# Substitutions in a nanobody against a TfoX/Sxy family protein

The target is a bacterial TfoX/Sxy family protein: MDTAERYATVVKALRRSRGVTTDAKGGFGTGALKTNDRIFAMLASGDRFVVKLPRSRVDALVDAGEGERYDPRHDGRLMKEWLVVGSRDGARWLALAKEALQFVRG

The starting nanobody, numbered sequentially like the target, is: EVQLLESGGGLVQPGGSLRLSCAASGRLSNLLLVAWFRQAPGKERELVSEIFDDGDTAYADSVKGRFTISRDNSKNTLYLQMNSLKPEDTAVYYCNALREGGGRQYDYWGQGTLVTVSS

Folding the sequences together gives this model.
Amino acid sequence: MDTAERYATVVKALRRSRGVTTDAKGGFGTGALKTNDRIFAMLASGDRFVVKLPRSRVDALVDAGEGERYDPRHDGRLMKEWLVVGSRDGARWLALAKEALQFVRG
Amino acid sequence: EVQLLESGGGLVQPGGSLRLSCAASGRLSNLLLVAWFRQAPGKERELVSEIFDDGDTAYADSVKGRFTISRDNSKNTLYLQMNSLKPEDTAVYYCNALREGGGRQYDYWGQGTLVTVSS
């Protein structure tokens, strides 16, 4: 299963959850996942799955070797509350996306 | 498609202040990053400041403490408050927005607004 297909399964699982929306431009399952008009998960350039999590959670996951901090401009400016997920497992992606949803939802 | 239009540039004396605005045609909340860049004559374009979707900000060392980036999502507008301006701040200032989607990155640029700081 390729990265776009894996992300689309995460979108399909979450799009009907209360308050979850997606930017459907460019086709089904390609837009960022949002709640309260804030992004919590997305497929970023370079086929990277990125989720918004509390800083302490990002730190713990990076320290555990489960991902890296997100650098959207590739210029060494690392975002503190975004994780590039290391796993290629769709169930893990969905679990982290749900965690991200709870964080951004408040 | 996002369109960006800067305003607020002009001529100002050293030590003066200006506030730049960038009106966006798309929703700013749909963008991962919004930023100000500048380009002085004969130089490469450089990042001045950026604001992330969570409100966290970053600044170039040369402008820290003098410039403040902000945004108003209800007005779809990005701002740059520039205080204590110096001749070396003279440049064309560009609004920039970064969007991710479908494994691709999309960069949007305004046409720029000229800031001249002259003694």

All structures and outcomes here are computed predictions, untested by experiment.

## E100F/G101V/Q105R

Applied to the starting binder, E100F/G101V/Q105R is predicted to benefit binding. All three positions lie in CDR3. F100 gives up the glutamate's hydrogen bonds to the target's Y70 and S45 backbone, but stays against M42 and A44 and reaches P72, a patch plausibly suited to a nonpolar ring. V101 rests on target K25 and T30, where glycine made little contact. R105 keeps a hydrogen bond to the target's P72 backbone, although it brings positive charge near R73. The contributions cannot be separated, and the mutant becomes the reference, the best design so far.

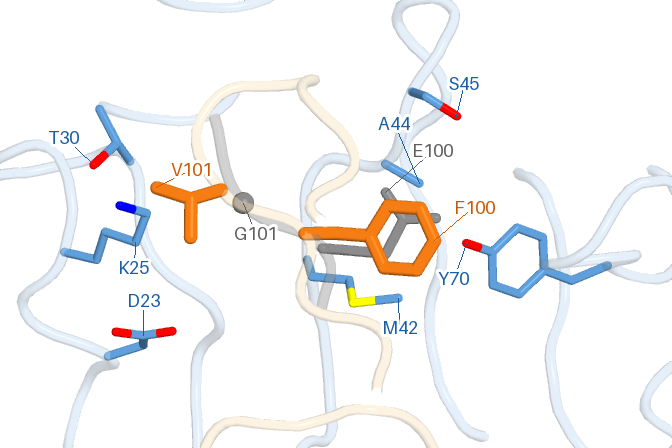
E100F and G101V among target K25, T30, M42, A44 and Y70, with old side chains gray, new ones orange and target residues blue. The close-ups each come from a single predicted structure, whose polar contacts are dashed; only those that persist from model to model count as bonds in the text.

## R27Q/N30Q

When R27Q/N30Q is introduced into the reference, predicted binding declines sharply. In CDR1 of the reference, R27 forms a salt bridge with target D37, while N30 lies against target D23 and hydrogen-bonds to K34. Glutamine removes the charge at 27 and lengthens the side chain at 30. The mutant cannot be placed reliably on the target, so it is unclear which change matters, and neither is kept.

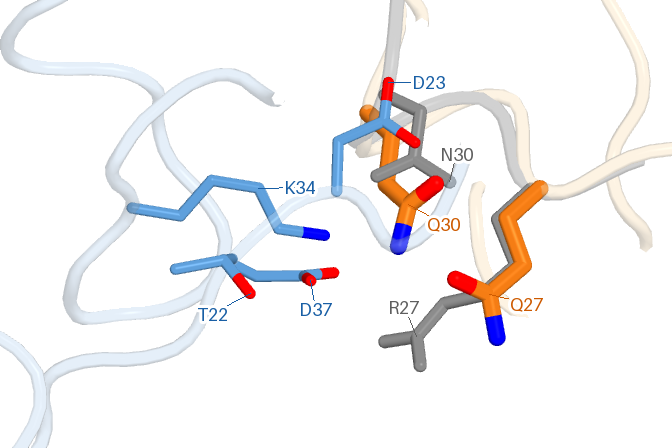
R27Q and N30Q beside target D23, K34 and D37, with the mutant overlaid on the reference pose.

## N30Y/F100I/G102W

In the N30Y/F100I/G102W mutant, the modelled hold on the target is much weaker. A large ring replaces the amide that bonds to target K34, and a branched side chain replaces the ring on target M42, A44 and P72. Tryptophan displaces a glycine whose backbone hydrogen-bonds to that of target T30. Crowding is a possible cause, but no dependable binding geometry emerges to show it. The reference stands.

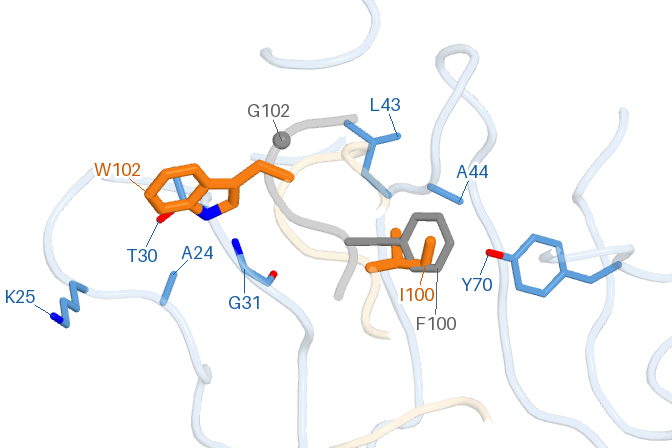
F100I and G102W near target K25, T30, L43, A44 and Y70.

## D53T/L98Y/G103K

D53T/L98Y/G103K severely compromises predicted affinity. In the reference, D53 of CDR2 hydrogen-bonds to the backbone of target I39, L98 of CDR3 lies on target R73, and G103 pairs backbone to backbone with target L43. Larger residues at 98 and 103 may be hard to fit so close to the target, though the mutant's position is too uncertain to tell. All three are discarded.

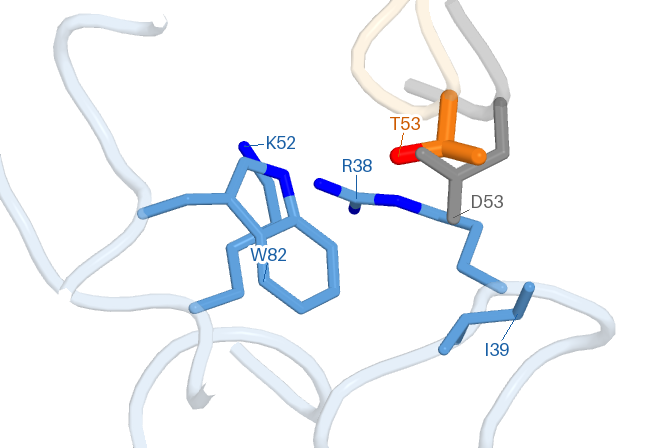
D53T near target R38, I39, K52 and W82, with the mutant overlaid on the reference pose.

## L33D

For this binder, L33D is predicted to be highly detrimental. The CDR1 leucine rests on target P72, and the mutant has no well-defined placement. Aspartate might seem a good partner for the target's nearby R73, but a carboxylate is costly to strip of water unless it meets its partner precisely. That cost may be the obstacle here. Leucine stays in the reference.

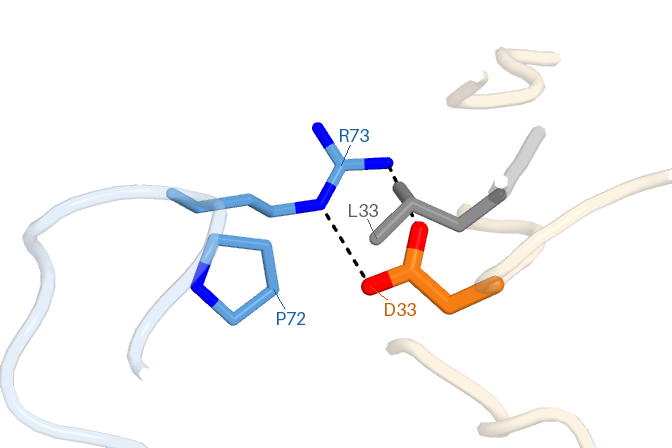
L33D beside target P72 and R73.

## A35R/L98Q/V101L

With A35R/L98Q/V101L in the reference, computed binding falls steeply. The binder's A35 only grazes target R73, and arginine would add bulk and like charge there. L98 turns polar where it meets the same arginine, while V101 grows longer at target K25 and T30. Without a trustworthy model of the complex these remain suspects only, and none is retained.

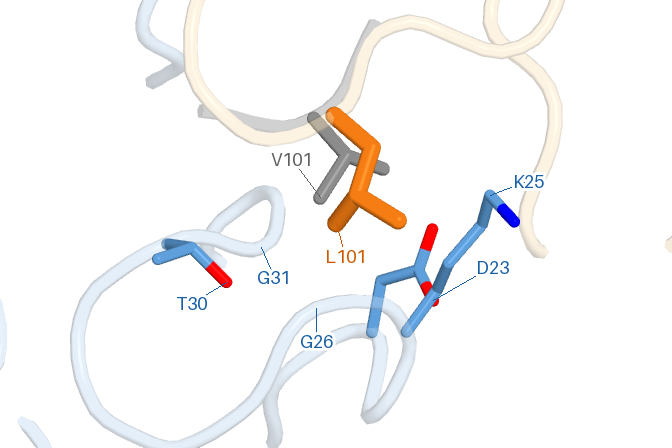
V101L near target D23, K25 and T30, with the mutant overlaid on the reference pose.

## N30D/F52Y/D53N

The N30D/F52Y/D53N mutant is predicted to hold the target more strongly. D30 turns a hydrogen bond with target K34 into a salt bridge, despite the like charge of target D23 nearby. In CDR2, Y52 lies on target M79 as phenylalanine did, and N53 keeps the bond to the target's I39 backbone while settling against R38 and I39. The binder's R27 loses its salt bridge to target D37. Exchanging amide and acid at 30 and 53 may refine the polar fit with little change of shape, though no substitution is isolated. This mutant is the new reference.

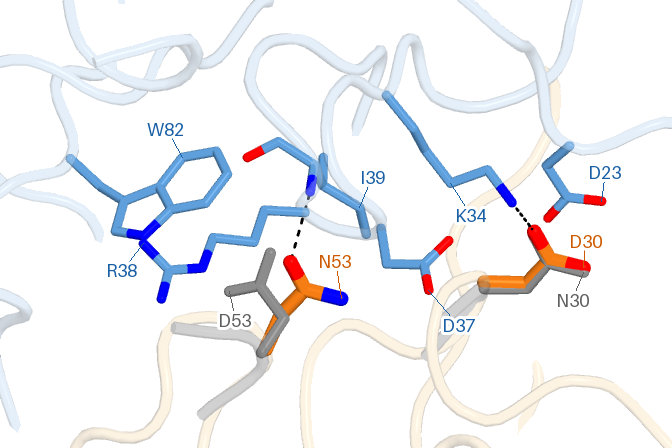
N30D and D53N with target D23, K34, R38 and I39.

## L98H

L98H greatly reduces expected affinity, and the mutant finds no convincing position on the target. Leucine at 98 offers a nonpolar surface to target R73. Mutants carrying tyrosine or glutamine here also fared badly, but histidine is tested alone. The site therefore appears to prefer an aliphatic side chain, and L98 remains.

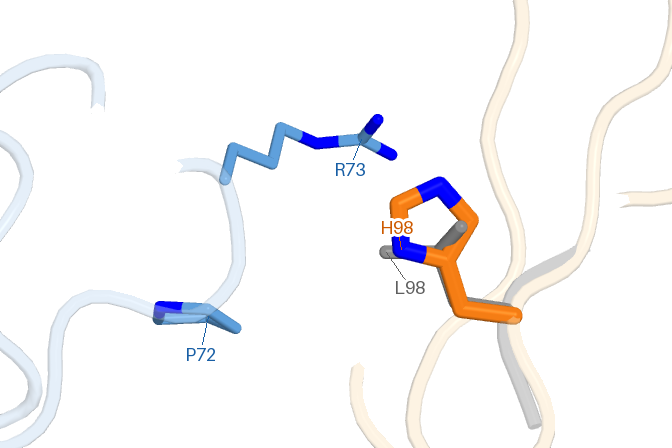
L98H beside target P72 and R73.

## N53D/F100L/V101R

Applied to the reference, N53D/F100L/V101R is predicted to harm binding badly. The binder's N53, against target R38 and I39, reverts to an acid that earlier references tolerated. Suspicion thus leans toward CDR3, where L100 removes the ring from target M42, A44 and S45, and R101 puts positive charge by target K25. The complex is too poorly defined to confirm this, and the mutant is dropped.

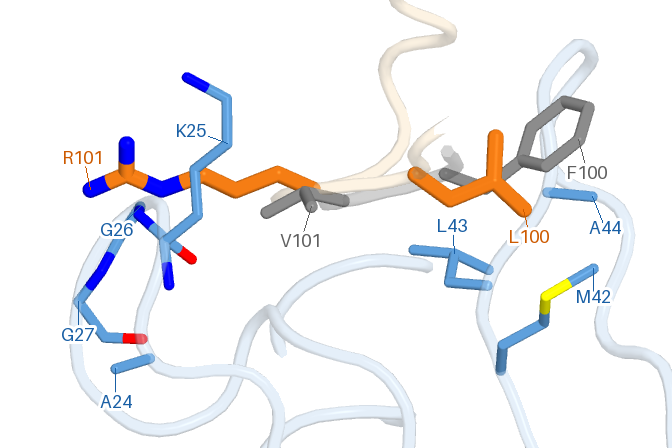
F100L and V101R near target K25, M42, L43 and A44, with the mutant overlaid on the reference pose.

## S29N/N53L/Y108L

When S29N/N53L/Y108L is introduced, modelled binding deteriorates greatly. The small S29 of CDR1 hydrogen-bonds to target K34 and sits against D37, while Y108 of CDR3 merely brushes target K25. Leucine at 53 has no polar group to offer the target's I39 backbone. That loss or tighter space at 29 could matter, but no reliable arrangement is found. The reference is unchanged.

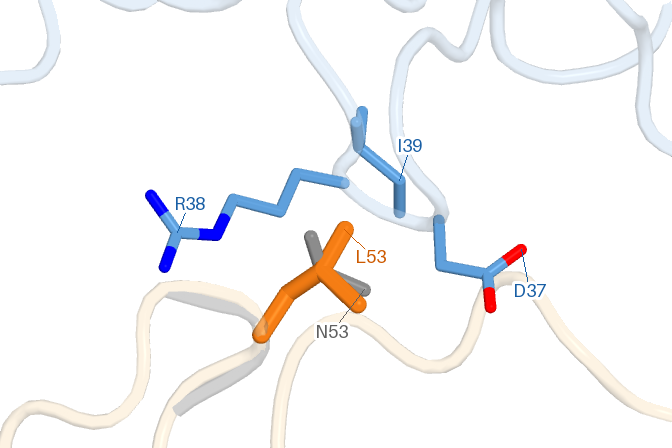
N53L near target D37, R38 and I39, with the mutant overlaid on the reference pose.

## A58Y

In the A58Y mutant, the predicted hold on the target is stronger. Alanine at this CDR2 position makes no lasting contact, whereas tyrosine reaches target R77. That arginine also gains a salt bridge from the binder's E50 and a hydrogen bond from its Y52. Aromatic rings pair well with arginine, and this one may steady R77 for its neighbours. Y58 joins the reference.

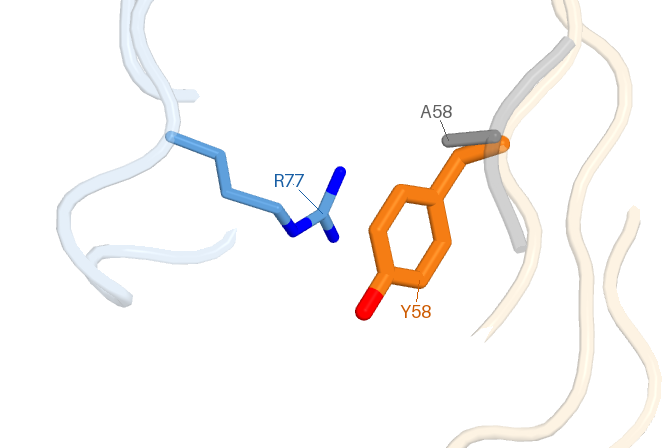
A58Y beside target R77.

## Y58N/R99L/F100Q

Y58N/R99L/F100Q markedly lowers computed affinity. N58 no longer engages target R77, and the bonds to it from the binder's E50 and Y52 vanish. L99 forfeits the arginine's salt bridge to target D23 and its contact with K25. Q100 stays on target M42 and A44 and restores the starting glutamate's hydrogen bonds to S45 and Y70, while the binder's L32 leaves target W82. The regained bonds apparently cannot offset the losses, and the mutant is set aside.

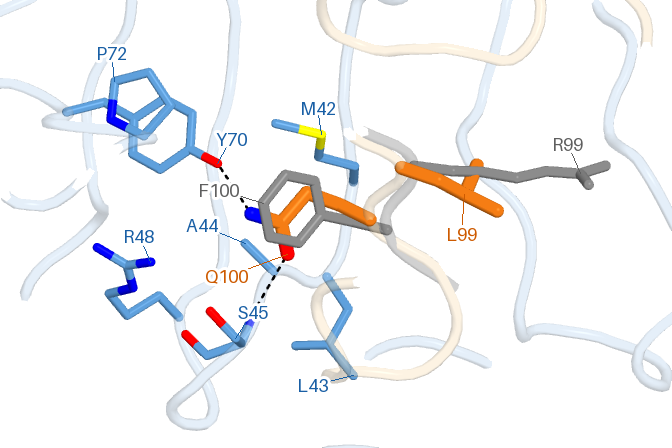
F100Q and R99L with target M42, A44, S45 and Y70.

## G102Y

G102Y is predicted to be strongly detrimental to binding. The tyrosine keeps the backbone bond to target T30 and reaches target Y7 and A8, and the binder's G103 gains a backbone bond to target S45. However, the binder's R99 and V101 both lose their packing against target K25. The ring seems to rearrange CDR3, buying new contacts at the expense of more useful ones. Glycine is retained.

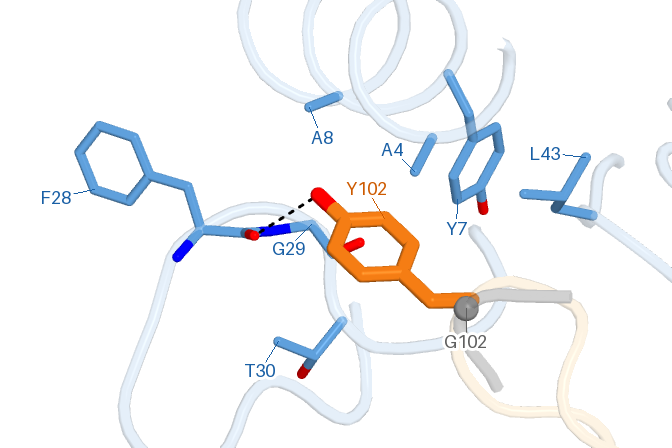
G102Y among target Y7, A8, T30 and L43.

## L32I/N53T

With L32I/N53T in the reference, predicted binding declines. L32 of CDR1 fits among target M42, Y70, P72 and W82, whereas isoleucine loses Y70 and P72. T53 abandons target R38 and I39, backbone bond included, for W82. The binder's D54 gains a hydrogen bond to target W82, and its Y52 loses the one to R77. Both new residues branch close to the backbone, which may limit their reach. Neither is kept.

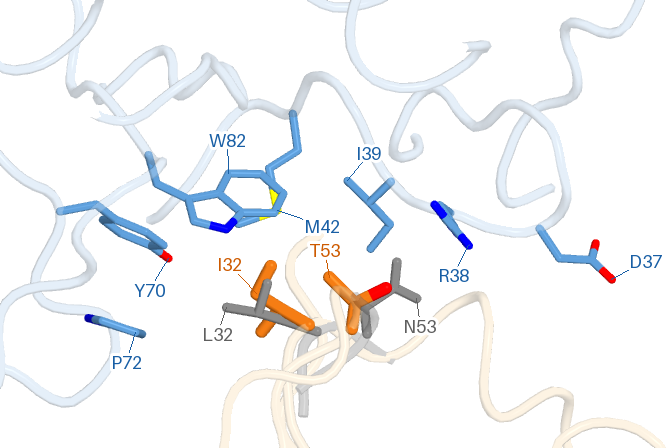
L32I and N53T among target I39, M42, Y70, P72 and W82.

## L33S/Y52F

In the L33S/Y52F mutant, the computed hold on the target is firmer. L33 by now only skims target P72 and R73, whereas serine hydrogen-bonds to R73. Around it, the binder's E50 closes against R73, its D107 forms a salt bridge with that arginine, and its L98 reaches P72. F52 stays on target M79 without the hydroxyl bond to R77. A small, neutral donor and acceptor at 33 may organize this site as the charged aspartate did not, although serine is not tested alone. The mutant becomes the reference.

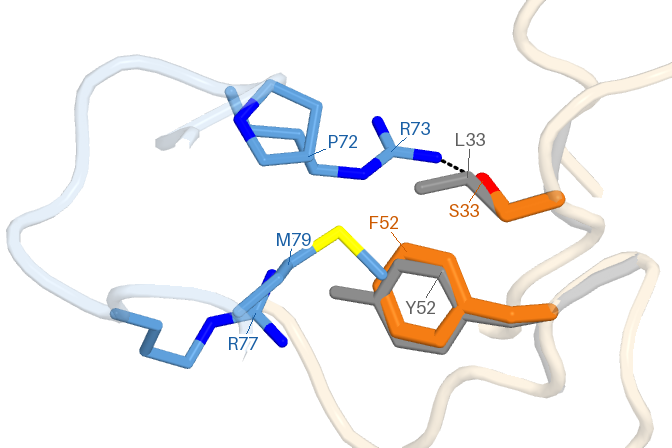
L33S and Y52F with target P72, R73, R77 and M79.

## Y58T/R99S/G102N

Y58T/R99S/G102N substantially weakens predicted affinity. T58 falls out of contact with target R77, which also loses its salt bridge to the binder's E50. S99 trades target D23 and K25 for a hydrogen bond to the G29 backbone, and N102 loses the backbone pairing with target T30. The binder's V2 and A24 now touch target F28, while its S29 and L32 lose target K34 and P72, respectively. The nanobody appears to shift away from established contacts, and the reference stays.

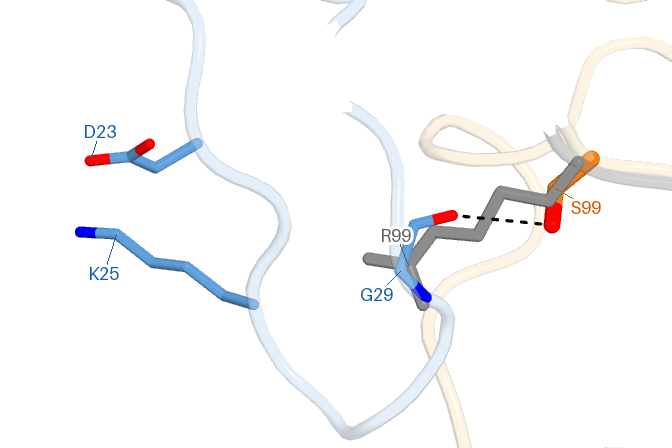
R99S near target D23, K25 and G29.

## The resulting design

The best design overall is the L33S/Y52F mutant, with a confidently modelled interface and far better predicted binding than the start. It carries N30D/L33S/D53N/A58Y/E100F/G101V/Q105R, position 52 having returned to phenylalanine.

Its sequence is: EVQLLESGGGLVQPGGSLRLSCAASGRLSDLLSVAWFRQAPGKERELVSEIFNDGDTYYADSVKGRFTISRDNSKNTLYLQMNSLKPEDTAVYYCNALRFVGGRRYDYWGQGTLVTVSS

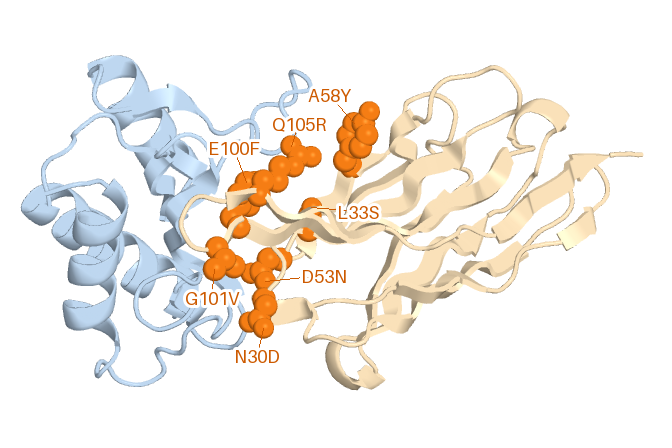
The whole final complex, with the target pale blue, the binder pale orange and side chains that differ from the start as orange spheres.

## What the target asks of a binder

The predictions favor shape-matched nonpolar residues over the target's M42, A44, Y70, P72 and W82, supplied by leucine at binder position 32 and phenylalanine at 100. The binder's F52 covers target M79, and its V101 meets target K25 and T30.

The target's arginines are best served by a mix of packing and polar partners. R73 takes the binder's F37 and L98 as surfaces, S33 and N96 as hydrogen-bond partners, and E50 and D107 as countercharges. R77 favors tyrosine at binder position 58, supported by E50. Elsewhere the binder pairs S29 and D30 with target K34, N53 with the I39 backbone, D54 with K52, and R99 with D23. Glycines at binder positions 102 and 103 let CDR3 bond to the target's backbone at T30 and L43.

The clearest things to avoid, each tested alone, are aspartate at binder position 33, histidine at 98 and tyrosine at 102. Combined substitutions also caution against enlarging 30, branching 32 or 53 near the backbone, and giving up Y58, R99 or F100. In these predictions, a new contact tends to help when the surrounding network stays largely in place.